Designing a minibinder against the agglutinin biogenesis protein MshI

The target was MshI from Pseudomonadota, possibly a single domain of it: MFDSAKIPLEVIDIPEMAQRNIAVRLEEPGRGLALLSFDDDSGLLTVTYNGELYLARHLDVGWEQMVNADEAAKQGYFDRITLELQRSLDNIERQFPFISISRLWVTYMPEAEALRAYLASNLYVAVSVLDLNEVFDFSRVPAVGALDNQARFFLTLGASLRHEEIAL

The starting binder had 75 residues: SNRRRRFFQVLLEFQGRIIKAFSVEVDVEDGEDKYDKAEAKARKILKAFVGGRIDEDDVIIKLIYIKPTEADLRQ

The predicted pose of the binder on its target:
């Protein structure tokens, strides 16, 4: 099959569960955690608490749109993201008042620091850019761990963490 | 204990694509190289996965150490 046929593409069946697997490793004990990731044309917000997924929201804004935007359009994208986050965090507070969110992590992408600063000035939770080197040691594969490449591997690394199959 | 469990992500790459991604657990004794043990396990899984359909030397094995969490360290 592999020699005479198409090699299967990487398998990422449930993006929110792959993202949950990484988020859980960043949780502070007793606190919830918000994680916002981007691929080229979309974003994914998750909120986890005690290893369980409580919110998953897809956004129609990706890093490619933000990088290619002029300043006015970029501001518009940041405003849309902020509004969705405000709504989502308010929903968590209403539905699950026992969840205190410690931090919002934003995965690295071009413009990540600009977005982080904008979100930090408009939300009351702390906002940080995620460097996957905080979860993984990429010393043997530095190209995978390079900030410019982390978005490519984010969901693959999350999916392969699979909570039950890893038996951590 | 003089034995430590170490966990790795493994990415198998063929022709620029990830064809399989998984985790392995290895028991590492004092003086052993955790990456050597992880590579040995990963190669066994690679051989079983490709089943001789492609040359395993054409597959790049990427080993990524999974840092222990605070919970992992409490054991």
């Amino acid at each position: 099959m592999f020699d005479s046929a198409k090699i299967p593409l990487e398998v990422i069946d449930i993006p929110e569960m792959a993202q949950r697997n990484i988020a859980v490793r960043l949780e502070e004990p007793g606190r919830g955690l918000a994680l916002l990731s981007f691929d080229d044309d979309s974003g994914l917000l998750t909120v986890t608490y005690n290893g369980e997924l409580y919110l998953a929201r897809h956004l129609d804004v990706g890093w490619e749109q933000m990088v290619n935007a002029d300043e006015a359009a970029k501001q518009g994208y940041f405003d849309r993201i902020t509004l969705e986050l405000q709504r989502s965090l308010d929903n968590i507070e209403r539905q699950f008042p026992f969840i205190s969110i410690s931090r919002l992590w934003v995965t690295y992408m071009p413009e990540a620091e600009a977005l982080r600063a904008y979100l930090a000035s408009n939300l009351y939770v702390a906002v940080s850019v995620l460097d996957l080197n905080e979860v993984f040691d990429f010393s043997r594969v530095p190209a995978v761990g390079a900030l410019d490449n982390q978005a490519r591997f984010f969901l693959t690394l999350g999916a392969s963490l699979r909570h039950e199959e890893i038996a951590l | 204990s003089n034995r430590r469990r170490r966990f790795f992500q493994v990415l198998l790459e063929f022709q620029g694509r990830i064809i399989k991604a998984f985790s392995v657990e290895v028991d590492v004794e004092d003086g052993e190289d955790k990456y050597d043990k992880a590579e040995a396990k990963a190669r066994k899984i690679l051989k079983a996965f490709v089943g001789g359909r492609i040359d395993e030397d054409d597959v790049i094995i990427k080993l990524i150490y999974i840092k222990p969490t605070e919970a992992d360290l409490r054991q």

The site centred on a hydrophobic target patch formed by Phe136, Phe138, Val141, Leu157 and Leu161. The binder's third strand laid Ile64 and Ile66 on it, while binder Tyr65 and Lys67 paired their backbones with target Asp137 and Val135. Below, three-digit residue numbers always belong to the target, and lower ones to the binder unless marked otherwise. All structures and outcomes here were predicted by a model, not measured experimentally.

The first mutant had leucine in place of Phe22, on the second strand, and tryptophan in place of Ile54, in a loop. The predicted effect was positive, and it became the current lead. Leu22 grazed target Ser160, as phenylalanine had, along with Glu164 and Glu165. Position 54 lost its packing against target Phe2, and Gln9 came off Leu161, so the contacts did not explain the gain.

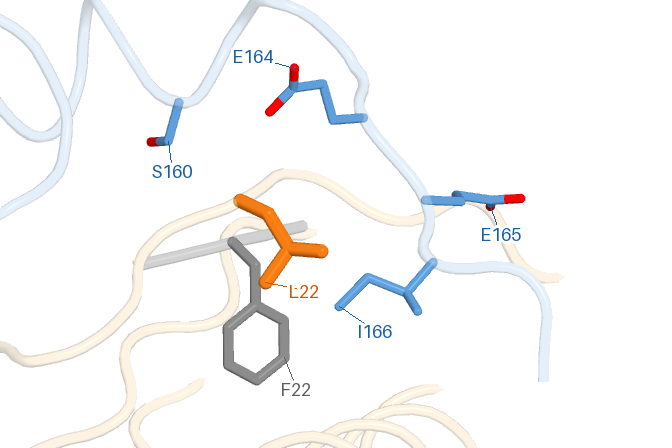
Leucine (orange, new) in place of Phe22 (gray, old), with target Ser160, Glu164, Glu165 and Ile166 in blue. Only one of the repeated predictions is pictured each time, with dashes for its possible hydrogen bonds; only those that persist from model to model count as bonds in the text.

With glutamate in place of loop residue Pro68, computed binding went down. Proline had only brushed target Arg25, and glutamate found no lasting partner. The rigid ring may have helped hold neighbouring Lys67 in position for its hydrogen bonds.

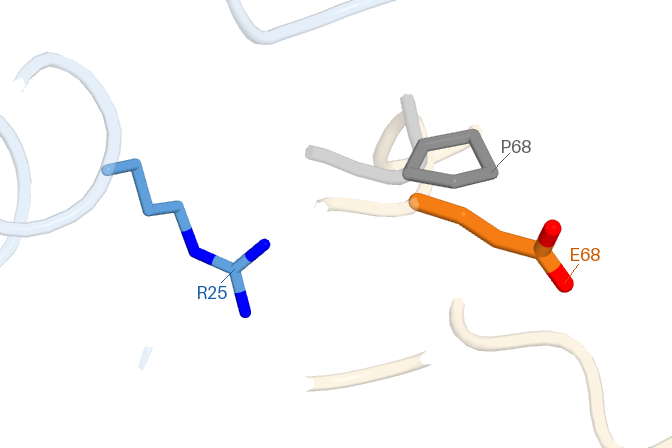
Glutamate in place of Pro68, near target Arg25.

Arginine in place of Gln15 left predicted binding about the same. Neither side chain engaged the target steadily from this loop, so the added charge probably had nothing to act on. The current lead kept its glutamine.

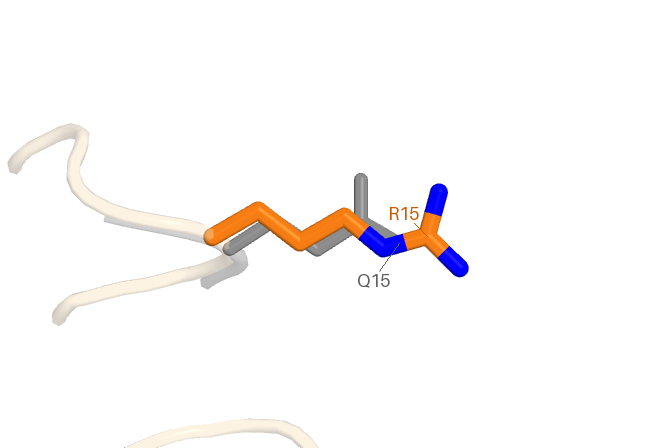
Arginine in place of Gln15, with no target residue near enough to show.

Methionine in place of Gln9, on the first strand, was also predicted to be neutral and was not kept. Glutamine had hydrogen-bonded to target Ser160 and the Leu157 backbone. Methionine gave up those bonds, retained the packing and reached Leu161 as well, suggesting an even trade of polar for hydrophobic contact.

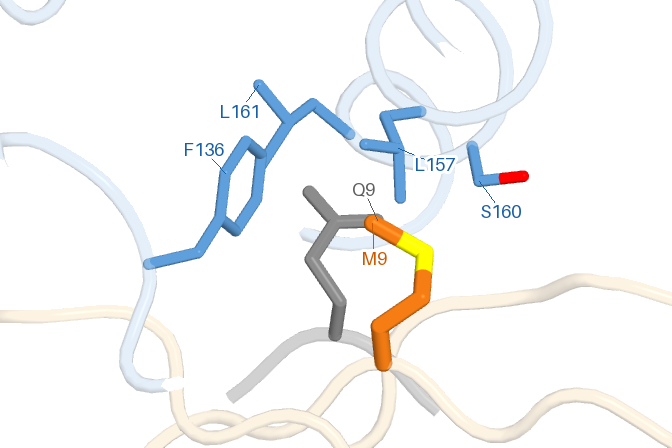
Methionine in place of Gln9, among target Phe136, Leu157, Ser160 and Leu161.

Next came tyrosine in place of Glu25, on the second strand, and computed binding held level. The ring rested against target Glu165, which glutamate had only skimmed, and Leu22 picked up Ile166. This extra contact with a target loop apparently counted for little, and the mutation was dropped.

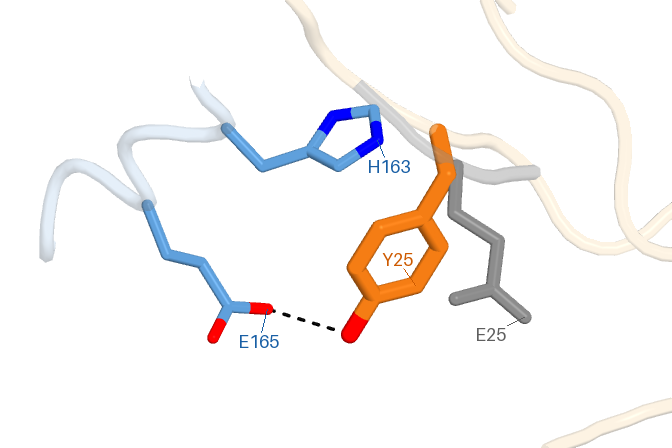
Tyrosine in place of Glu25, beside target His163 and Glu165.

A mutant with tyrosine in place of Ile64 and alanines in place of Ile66 and Lys67 was predicted to bind far more weakly. Tyr64 added contact with target Leu157 and a hydrogen bond to Ser160, but the binder shifted and Gln9 lost its bonds to both. Ala66 no longer reached Leu161, and Ala67 lacked lysine's hydrogen bonds to target Arg25, Asn133 and Val135. Stripping this anchor was a plausible cause, although the mutations were not separated.

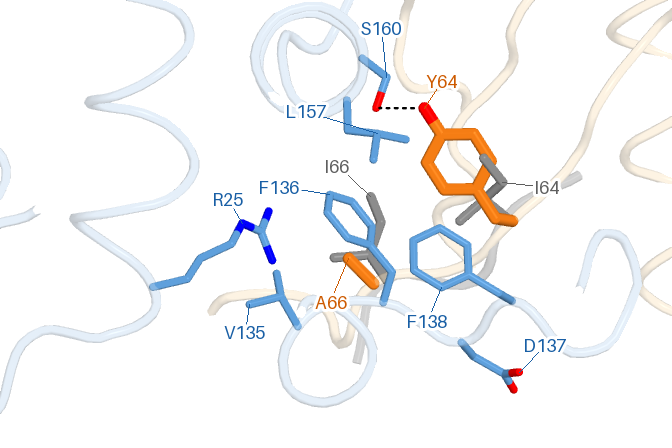
Tyrosine in place of Ile64 and alanine in place of Ile66, with target residues including Phe136, Phe138, Leu157 and Ser160.

Isoleucine in place of Tyr35, in the first helix, had a strongly negative predicted effect. Both residues lay against target Arg140, but only tyrosine hydrogen-bonded to Ser139. A new salt bridge from Glu39 to Arg140 did not compensate. The spot seemed to suit a flat ring with a polar tip better than a short, branched side chain.

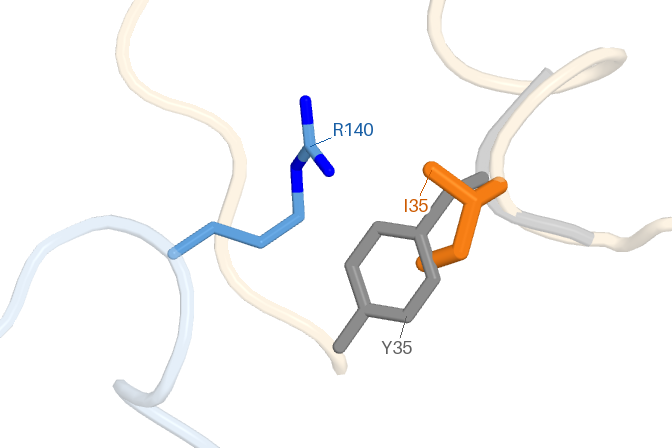
Isoleucine in place of Tyr35 near target Arg140, with the old binder overlaid on the new pose.

Leucine in place of Gln9, asparagine in place of Val24 and tyrosine in place of Lys41 together sent computed binding sharply down. Leu9 lost glutamine's hydrogen bonds, Asn24 lost a light touch on target Glu165, and Tyr41 removed the first helix's salt bridge to that glutamate. Methionine had shed the same hydrogen bonds harmlessly, so leucine's branched shape or the other mutations were likelier causes.

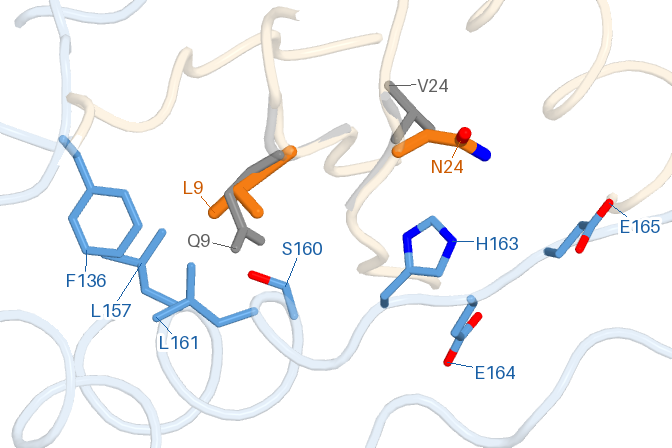
Leucine in place of Gln9 and asparagine in place of Val24, with target residues including Phe136, Ser160 and Glu165.

With alanine in place of Gln9, the binder was predicted to bind more tightly, and this became the current lead. Alanine made none of glutamine's hydrogen bonds and scarcely reached target Phe136 and Ser160. However, Ile18 now packed against Thr156, and Ala21 against Ser160. A smaller residue may have let the second strand settle onto the target helix.

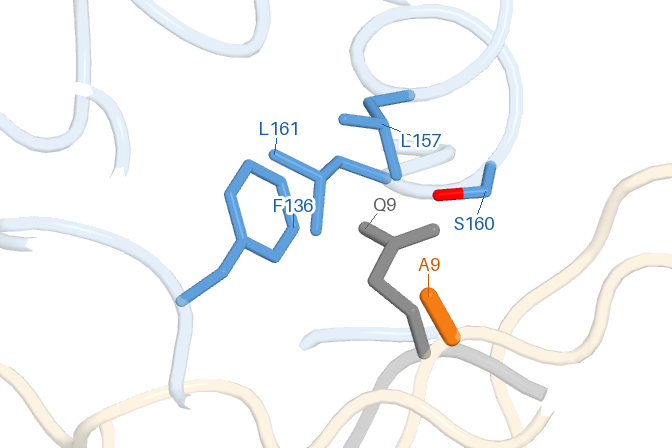
Alanine in place of Gln9, facing target Phe136, Leu157, Ser160 and Leu161.

The next mutant combined threonine in place of Ala21, tyrosine in place of Leu22 and threonine in place of Ile64. Computed binding fell steeply. Contacts at 21 and 22 changed little, whereas Thr64 lost target Val141 and put a hydroxyl beside Phe136 and Phe138. Polarity on that greasy patch may have been costly, but it was not tested alone.

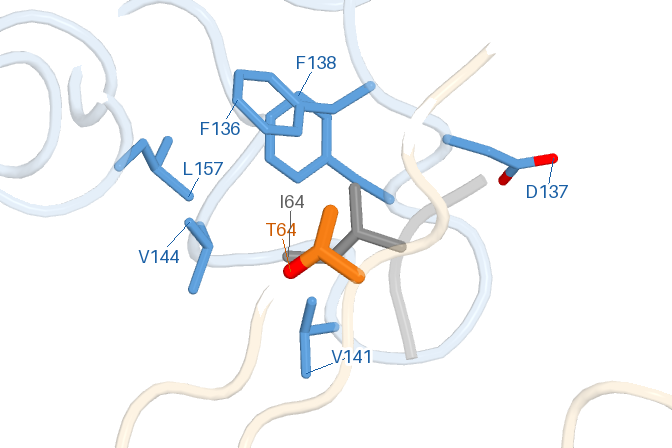
Threonine in place of Ile64, with target residues including Phe136, Phe138 and Val141.

For phenylalanine in place of Ile64, histidine in place of Lys67 and phenylalanine in place of Asp72, the predicted effect was strongly negative. Phe64 extended to target Val144 and Leu157, and His67 preserved lysine's hydrogen bonds. Phe72, in the second helix, gave up the salt bridge to target Arg25. That loss, or crowding at 64, could have outweighed the added packing.

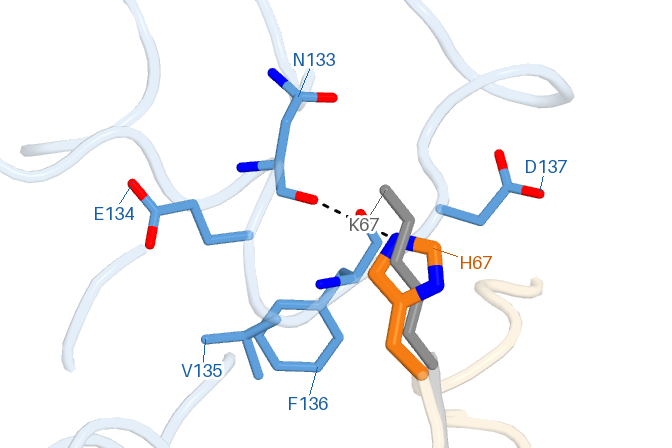
Histidine in place of Lys67, alongside target Asn133 through Asp137.

Valine in place of Phe7 with tyrosine in place of Leu11, both on the first strand, gave much weaker predicted binding. Val7 gained only a faint contact with target His163. Where leucine had sat loosely, Tyr11 pressed on Thr156 and hydrogen-bonded to the Leu157 backbone, while Ile18 lost Thr156. Tyrosine may have displaced its neighbour, or the binder's fold may have needed Phe7.

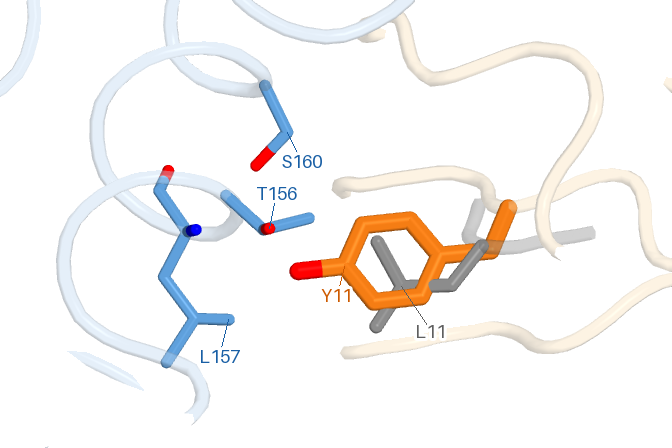
Tyrosine in place of Leu11, against target Thr156, Leu157 and Ser160.

Putting isoleucine back in place of Trp54 made no appreciable difference to computed binding. Isoleucine packed against target Ile7, whereas tryptophan had no stable partner, suggesting that this loop contact mattered little. Trp54 stayed.

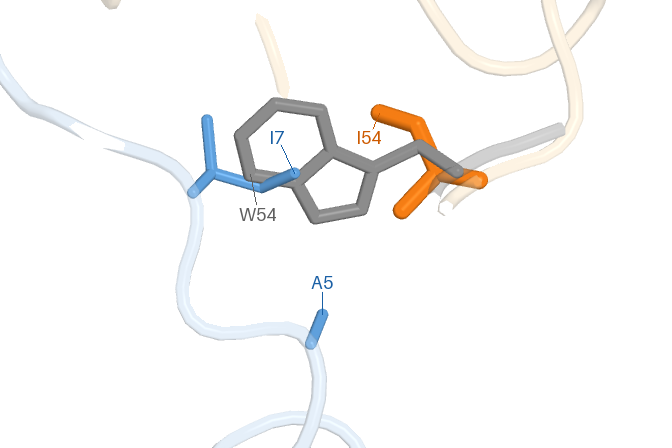
Isoleucine in place of Trp54 near target Ala5 and Ile7, with the old binder overlaid on the new pose.

Phenylalanine in place of Leu11 plus glycine in place of Ser23 had a neutral predicted effect, leaving the current lead unchanged. Phe11 turned leucine's light contacts into packing against target Val144, Phe153, Thr156 and Leu157. Gly23 kept the backbone pairing with Ser160 but lost serine's side-chain bond, and Ala21 came off Ser160. Gains and losses may have cancelled.

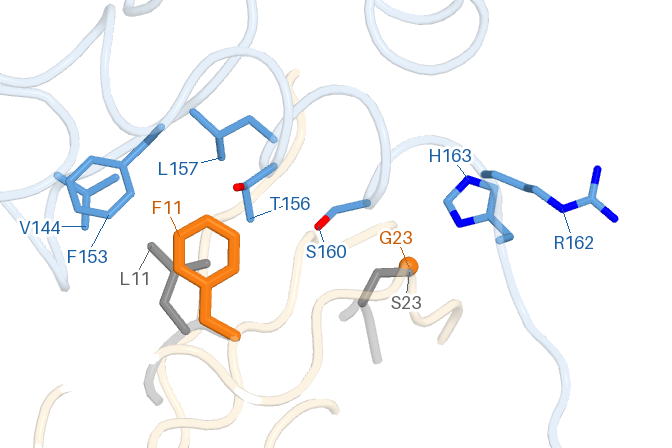
Glycine in place of Ser23 and phenylalanine in place of Leu11, with target residues including Phe153, Leu157 and Ser160.

Glutamate in place of Phe7, lysine in place of Leu22 and arginine in place of Tyr35 drove computed binding far down. Glu7 gained a salt bridge to target Arg25 and a hydrogen bond to His163, while position 22 remained peripheral. Arg35 lost the bond to Ser139 and set a positive charge beside Arg140. This fitted the earlier cost of replacing Tyr35, without isolating it.

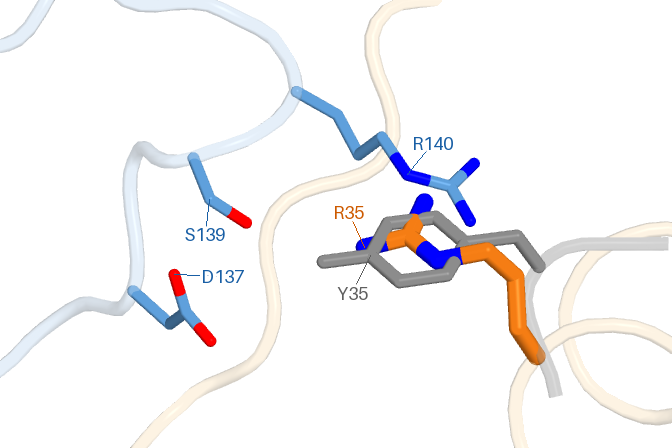
Arginine in place of Tyr35, near target Asp137, Ser139 and Arg140.

A mutant with leucine in place of Arg6, serine in place of Ala9 and phenylalanine in place of Leu22 was predicted to bind more tightly and became the current lead. Position 6 had no steady target contact either way. Ser9 stayed small while adding a hydrogen bond to target Ser160, and Phe22 packed against Glu164. Ser23 gained hydrogen bonds to the backbones of Leu161 and Arg162. Better pairing along the second strand may explain the gain, though no single mutation could be credited.

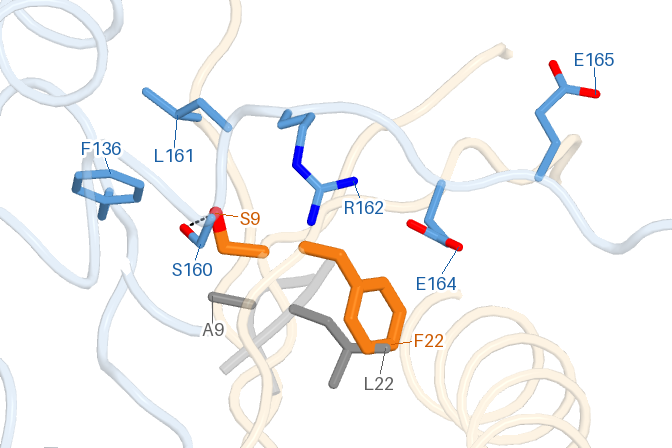
Phenylalanine in place of Leu22 and serine in place of Ala9, with target residues including Ser160, Arg162 and Glu164.

With phenylalanine in place of Leu11 and asparagines in place of Phe22 and Ser23, the predicted effect was strongly negative. The binder could not be placed reliably, so its new contacts were unknown. Phe11 had been tolerated earlier, which cast suspicion on losing Phe22's packing or Ser23's bonds to the target backbone from Ser160 to Glu164.

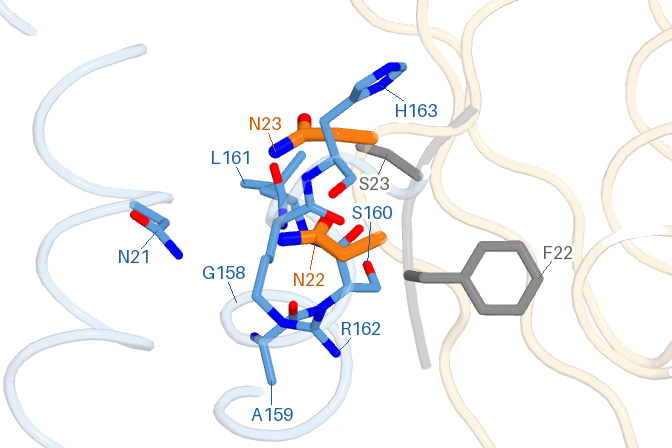
Asparagines in place of Ser23 and Phe22, overlaid on the earlier pose, with target Asn21 and Gly158 through His163.

The best design overall had leucine in place of Arg6, serine in place of Gln9 and tryptophan in place of Ile54, with Phe22 restored. It was predicted to bind far more tightly than the start, through a confidently modelled interface. Its sequence was: SNRRRLFFSVLLEFQGRIIKAFSVEVDVEDGEDKYDKAEAKARKILKAFVGGRWDEDDVIIKLIYIKPTEADLRQ

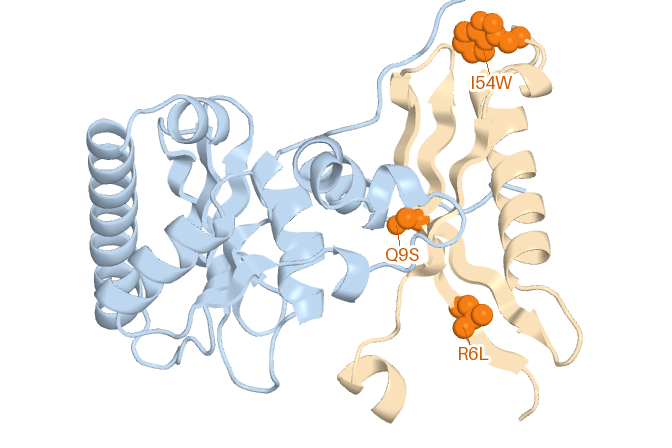
The final complex, with the target pale blue, the binder pale orange and side chains that differ from the start as orange spheres.

Overall, the predictions favored a binder that paired with two stretches of target backbone: Tyr65 and Lys67 along Val135 to Asp137, and Ser23 along Ser160 to Glu164. They favored hydrophobic Ile64 and Ile66 on the Phe136 patch, a small residue such as alanine or serine at 9, tyrosine at 35 and proline at 68. Phe22 against Glu164 and Asp72's salt bridge to target Arg25 also featured, though neither was tested alone. The predictions argued against isoleucine or a positive charge at 35 and, from combined mutants only, against polar or bulky residues at 64 and trimming 66 and 67. Extra packing by itself was often not enough to raise computed binding.